# Side-chain preferences at a surface of a cyclin-dependent kinase regulatory subunit

A loop phenylalanine, close to an aspartate and a group of hydrophobic strand residues, marked the site studied on the cyclin-dependent kinases regulatory subunit from Tremellomycetes. All structures and binding outcomes described here were predicted by computation, and none was measured.

Target sequence: MSKKTFTAEERRRAIEQFSPKIFYSDRYSDDEWEYRHVILPKQLWKFVPSGVLPEETWRSLGIRQSPGWEMYMRHGPEPHVLLFRRPKDYDLLNPPLSSGARAARRANLQQQLQAQQAH

Starting minibinder, 87 residues: GDEDLDAIDLSGLSAAEREERLRAIRDAMGPGASQFARMLEMYRENADDPDDPETQAEILRTIGRILRFTMPAAYRFFRDAVRAVLQ

A model of the two together, with the target as the first chain:
Amino acid sequence: MSKKTFTAEERRRAIEQFSPKIFYSDRYSDDEWEYRHVILPKQLWKFVPSGVLPEETWRSLGIRQSPGWEMYMRHGPEPHVLLFRRPKDYDLLNPPLSSGARAARRANLQQQLQAQQAH
Amino acid sequence: GDEDLDAIDLSGLSAAEREERLRAIRDAMGPGASQFARMLEMYRENADDPDDPETQAEILRTIGRILRFTMPAAYRFFRDAVRAVLQ
């Protein structure tokens, strides 16, 4: 148990304030996987649970990235560095081009444009 | 650990000289220079005393460790830039 406890409201306010400062790396790959790492600003470090985080958990910290990414590791020397991977053929295996997927994709692009205005 | 990272030492340089050296490292990198600059900015904003020479050296070591693990080709450019500029 940490030495300090924070209310859910304190956590939410910090995430709203500092999520724009989250660092998203360029992508890099091997033969099987596409990778990315995310570096959390210091103001969010105390709110990060230990270990490898489930998707709901890391999204709740304000991390915004497209579907298919899984956290698979934490950089041990710098635990605020979260490591993500996605199968390199993800779009082939999860095609976005059905009529419904195209409509959802258009809605997501509209949301991303609005989020860019908020950044 | 890593002898090149451990050898990073900014003591003995003025604040202006350290800023020049950080810029020179960025400029000496090829691939990854933009990401290096973004990582450097983020860690400097995180630091309690971003102008302290040992703090700046530790930021460079942290970036180097992250690059060595995640992007080995970018790490080689970072390492060579550090050698050229600081050694």

The phenylalanine, target F23, lay against helix 3 of the binder, which also reached target D26, I39, K42 and H80. Helix 4 covered target H37, M73, V81 and L83 and the nearby loop residues Y28, H75 and E78. Each mutant was made from, and compared with, the running best, initially the starting design.

## The F23 loop and the E78 edge

The substitution M39A, in helix 3, came out about level in the prediction and was not retained. Alanine still touched target F23, as methionine had. Binder M42 also came against that ring, and binder E45 formed a salt bridge with target K21, so neighbouring residues may have compensated for the shorter side chain.

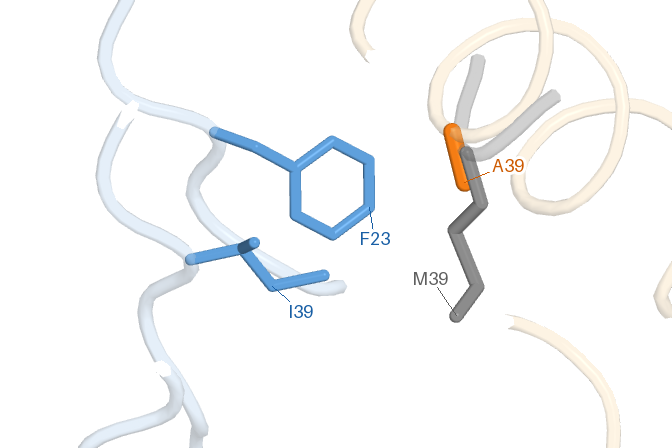
M39A beside target F23 and I39, with the old side chain in gray, the new one in orange and target residues in blue. Dashes in these pictures mark polar contacts in a single prediction; only those that persist from model to model count as bonds in the text.

In helix 4, R65K came out behind the running best. Arginine had formed a salt bridge with target E78, whereas lysine only grazed target H75. Binder N46 also lost its hydrogen bond to the backbone of target K42. Positive charge alone was apparently insufficient, perhaps because pairing with E78 required the reach and broad guanidinium group of arginine.

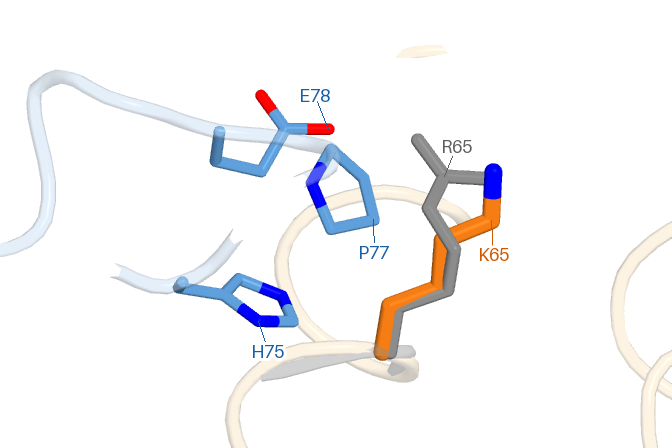
R65K with target H75, P77 and E78.

The helix 3 mutant Q35I fell behind in the prediction. Glutamine had rested against target F23, S25 and D26 and hydrogen-bonded to the D26 backbone. Isoleucine preserved the contacts with F23 and S25, but its side chain had no polar group to offer D26, which probably accounted for the decline.

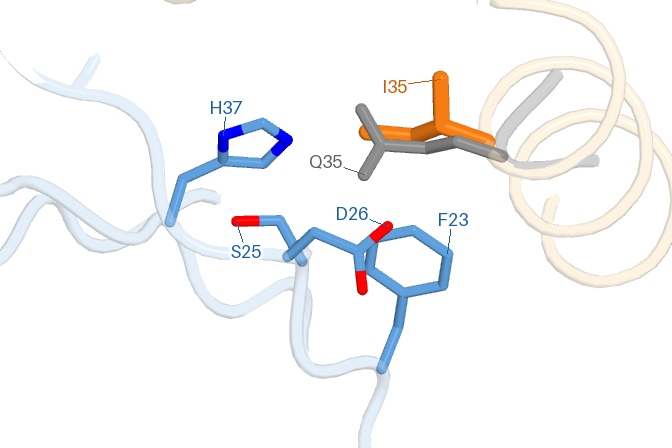
Q35I with target F23, S25, D26 and H37.

## Helix 4 against target Y28 and H37

Together, T62I and T70L in helix 4 put the design behind the running best. Binder I62 touched target E78 much as threonine had. At position 70, leucine stayed against target H37 but exchanged Y28 for L83, while binder F69 lost target L83 and binder M71 lost target Y28. Leucine may have crowded its neighbours, although the two substitutions could not be judged separately.

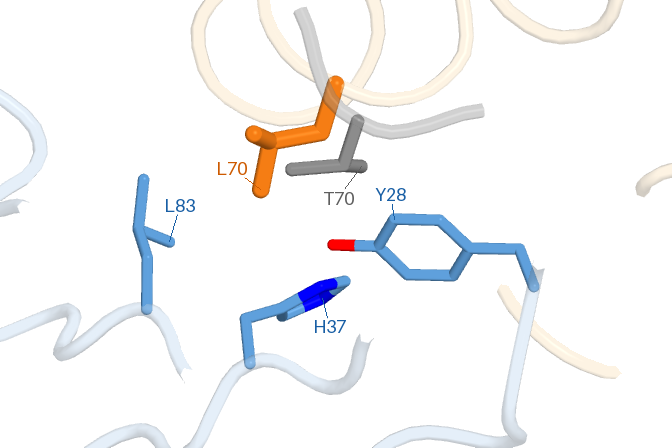
T70L with target Y28, H37 and L83.

The single substitution T70I also came out behind. Isoleucine, branched like threonine, preserved the contacts with target Y28 and H37 and added L83. Several others disappeared, however, including those of binder I66 with target H37 and binder Q35 with target F23. Extra bulk here seemed to disturb the fit elsewhere.

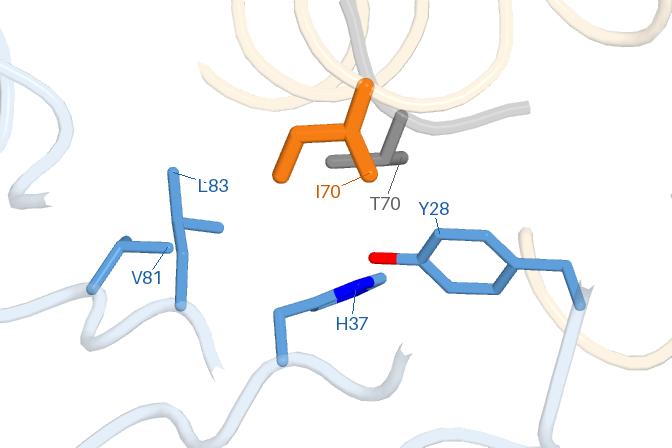
T70I with target Y28, H37, V81 and L83.

A mutant combining D48E, in the loop after helix 3, with T70G finished far behind in the prediction. The salt bridge from binder D48 to target K42 dwindled to a glancing contact, and glycine did not maintain threonine's contacts with target Y28 and H37. Glycine may also have loosened the helix, but either substitution could have caused the large decline.

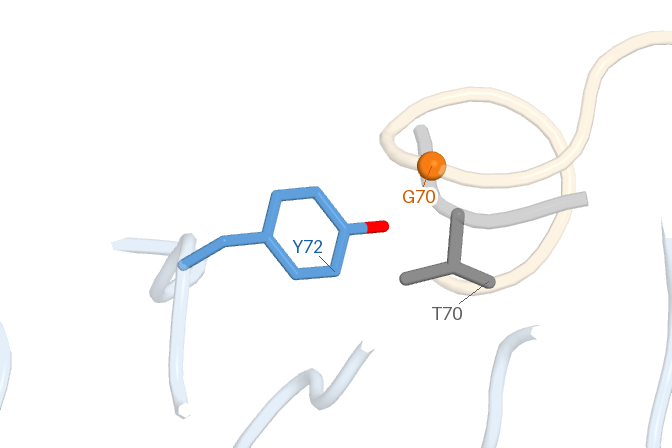
T70G with target Y72, the old binder superimposed on the new pose.

## Helix 3 against target Y24 and D26

With the starting design still the running best, R38E in helix 3 came out behind. Arginine had lain against target F23, hydrogen-bonded to the Y24 backbone and formed a salt bridge with D26. Glutamate preserved only the F23 contact, as expected of a carboxylate that could neither donate a hydrogen bond nor complement an acid.

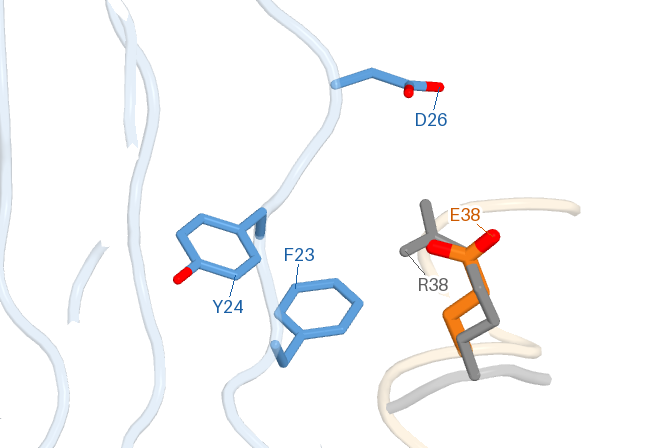
R38E with target F23, Y24 and D26.

At the same position, R38D left the design far behind in the prediction. Aspartate likewise touched target F23 without making the polar interactions, and it placed its negative charge near target D26. Repulsion between the acids may explain why the setback was larger than with glutamate.

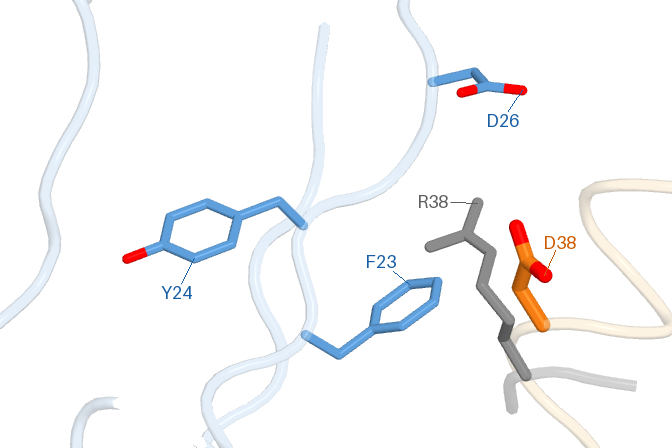
R38D with target F23, Y24 and D26.

The R38I mutant came out far behind as well. Isoleucine met target F23 but not Y24 or D26, and gains elsewhere, including a hydrogen bond from binder Q35 to target D26, did not make up the difference. Because an uncharged residue also fared poorly, the likeliest common cause at position 38 was the loss of arginine's polar interactions.

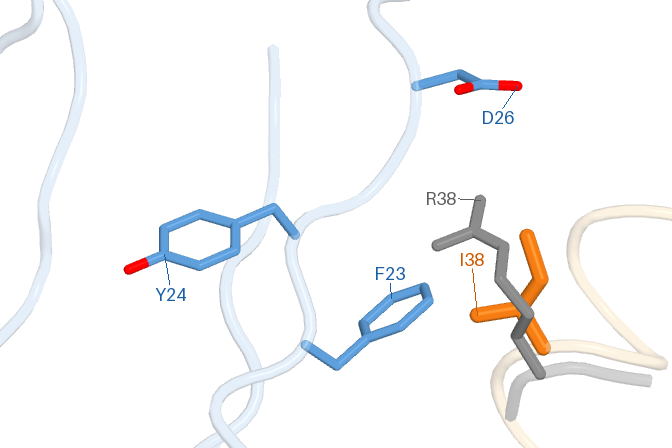
R38I with target F23, Y24 and D26.

## Contacts with target K42, H80 and Y28

Further along helix 3, N46Q came out ahead in the prediction and became the running best. Asparagine had touched target K42 and hydrogen-bonded to its backbone. Glutamine did the same and added a hydrogen bond from its own backbone to K42. Binder M39 gained target I39 and binder M42 gained target F23, although some packing by binder Q35 and Y43 was lost. The longer amide may have let the helix settle more favourably.

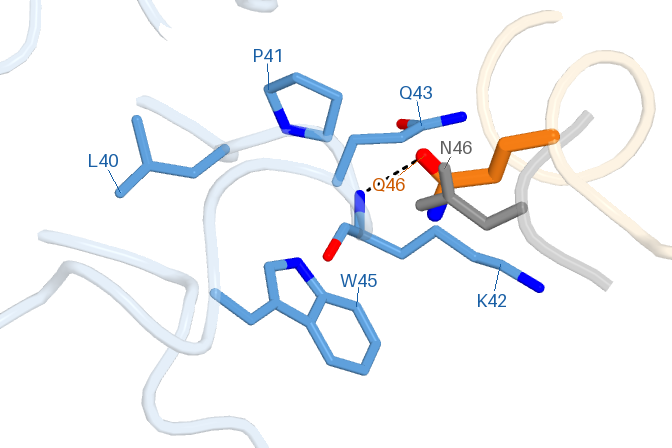
N46Q with target L40, P41, K42, Q43 and W45.

Made on this new background, Y43Q in helix 3 fell far behind. Tyrosine had leaned on target I39 and hydrogen-bonded to H80, whereas glutamine found no lasting partner. The salt bridge between binder D48 and target K42 also disappeared. A rigid ring with a polar tip apparently provided support that a flexible amide could not.

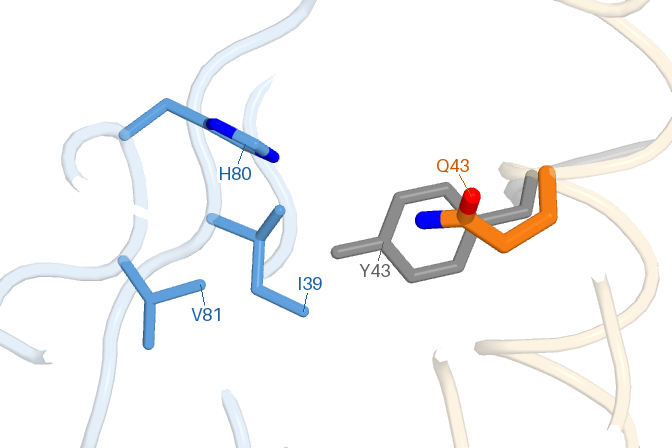
Y43Q with target I39, H80 and V81.

In the loop after helix 4, M71Q moved the design ahead in the prediction and was carried forward with N46Q. Both methionine and glutamine lay against target Y28. Elsewhere, binder M42 gained target L40, and binder Q35 lost target S25. A polar residue may have suited this loop better, but the contacts did not clearly explain the gain.

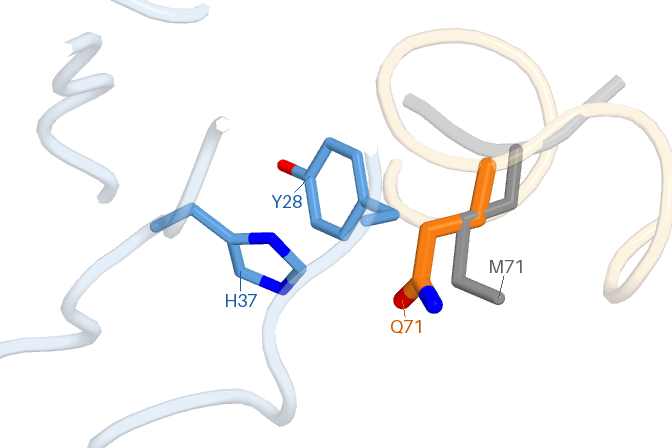
M71Q with target Y28 and H37.

## The surface around target F23 and I39

The pair M39R and D48E came out far behind the running best. Arginine preserved methionine's contacts with target F23 and I39 and added a hydrogen bond to H37, but binder Y43, I66 and T70 lost their packing against target I39, H37 and Y28, respectively. Glutamate at binder position 48 again failed to reproduce the salt bridge to target K42. Both a charge on a largely hydrophobic surface and the missing salt bridge were plausible causes, and neither was tested alone.

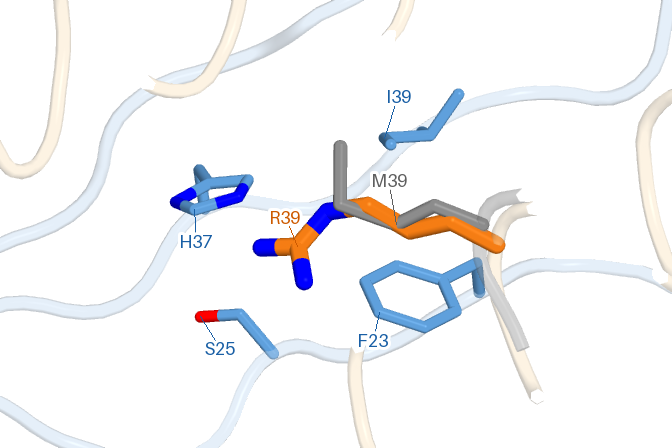
M39R with target F23, S25, H37 and I39.

The prediction placed Q35F far behind. Phenylalanine touched target F23, S25 and H37 but gave up glutamine's hydrogen bond to the D26 backbone. Further along the helix, binder M42 lost target L40 and P41. As with isoleucine, hydrophobic contact did not appear to replace the hydrogen bond, and the larger ring may also have shifted the helix.

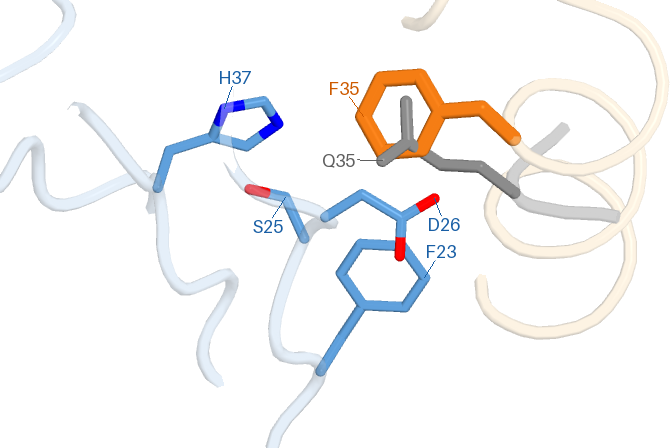
Q35F with target F23, S25, D26 and H37.

Introduced together in helix 3, M42F and E45D came out ahead, and both entered the running best. Phenylalanine covered the same target residues as methionine: F23, I39, L40 and P41. Binder E45 had only brushed target K21, and aspartate made no persistent contact. Binder Q46 gained contact with target P41 and recovered the hydrogen bond from its own backbone to target K42. A rigid ring may have filled the hydrophobic patch better, but neither substitution could be credited individually.

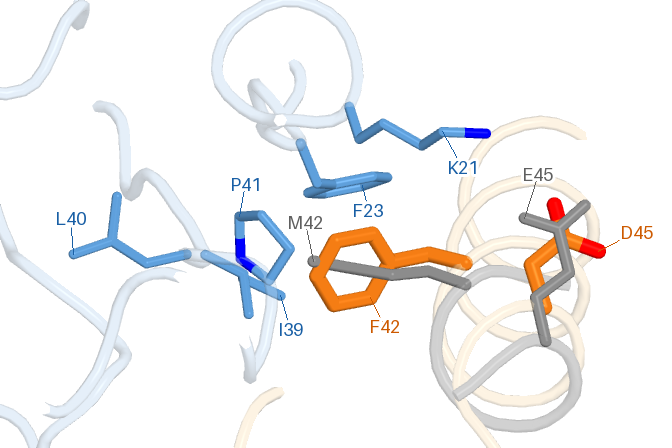
M42F and E45D with target K21, F23, I39, L40 and P41.

## The strands beneath helix 4

The helix 4 substitution F69R finished roughly even with the running best and was not adopted. Arginine preserved phenylalanine's contacts with target M73 and H75 but not L83, and binder Q46 lost target P41. The long aliphatic stem of arginine may have stood in for much of the ring.

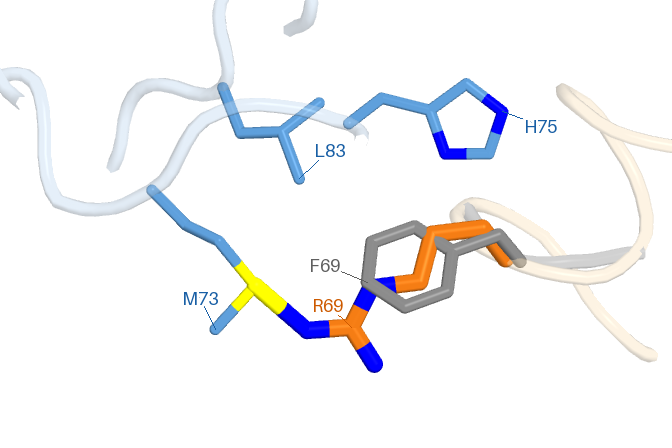
F69R with target M73, H75 and L83.

One turn earlier, I66R came out behind in the prediction. Isoleucine had sat against target H37 and V81. Arginine exchanged H37 for target I39, hydrogen-bonded to H75 and formed a salt bridge with E78. At the same time, binder Y43 lost both target I39 and its hydrogen bond to H80, suggesting that the new polar interactions came at the tyrosine's expense.

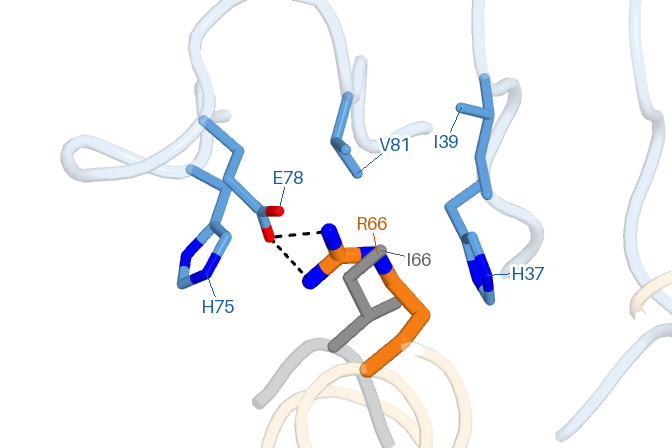
I66R with target H37, I39, H75, E78 and V81.

## The edge at target P41 and K42

The reversion Q46N came out about level, leaving glutamine in the running best. Asparagine still touched target P41 and K42 and hydrogen-bonded to the K42 backbone, lacking only the bond from its own backbone. The earlier advantage of glutamine therefore seemed to depend on the rest of the binder, which had since changed.

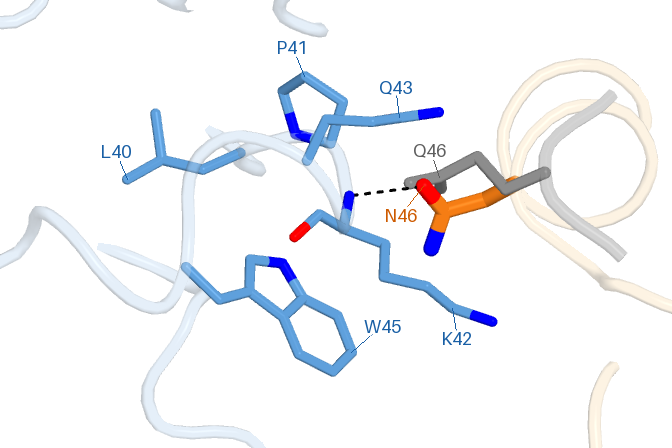
Q46N with target L40, P41, K42, Q43 and W45.

## The interface as a whole

The best design overall carried M42F, E45D, N46Q and M71Q. It came out far ahead of the starting design in the prediction, and its interface was modelled with confidence.

Final sequence: GDEDLDAIDLSGLSAAEREERLRAIRDAMGPGASQFARMLEFYRDQADDPDDPETQAEILRTIGRILRFTQPAAYRFFRDAVRAVLQ

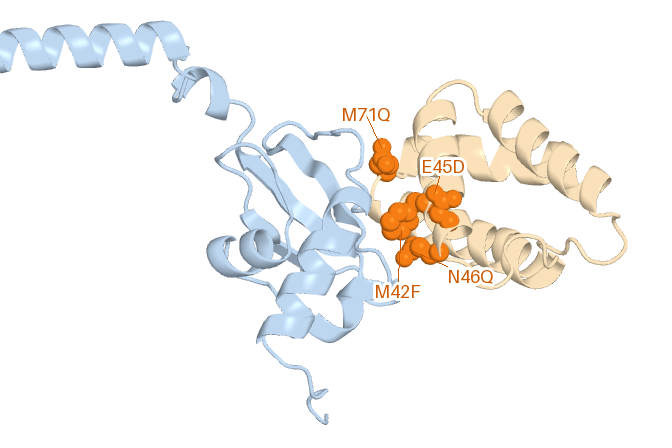
The final complex, with the target in pale blue, the binder in pale orange and side chains that differ from the start as orange spheres.

The predictions favoured a binder that covered the hydrophobic surface around target F23 and I39 while satisfying the polar groups beside it. On helix 3, this meant glutamine at 35 for the backbone of target D26, arginine at 38 for target Y24 and D26, and tyrosine at 43 for target I39 and H80. A large hydrophobic residue suited binder position 42, with phenylalanine favoured in combination with D45. Either amide served at binder position 46 in the final background. Along helix 4 and the following loop, the preferred residues were arginine at 65 for target E78, isoleucine at 66 for target H37 and V81, and threonine at 70 and glutamine at 71 beside target Y28.

Binder positions 39 and 69 were more permissive, tolerating alanine and arginine, respectively. The predictions disfavoured hydrophobic replacements at 35, acidic or hydrophobic ones at 38, glutamine at 43, lysine at 65, arginine at 66 and added bulk at 70. T62I, T70G, M39R and D48E appeared only in paired mutants that came out behind, so the evidence against each was less direct. New contacts were generally a poor trade when they displaced an existing hydrogen bond or salt bridge.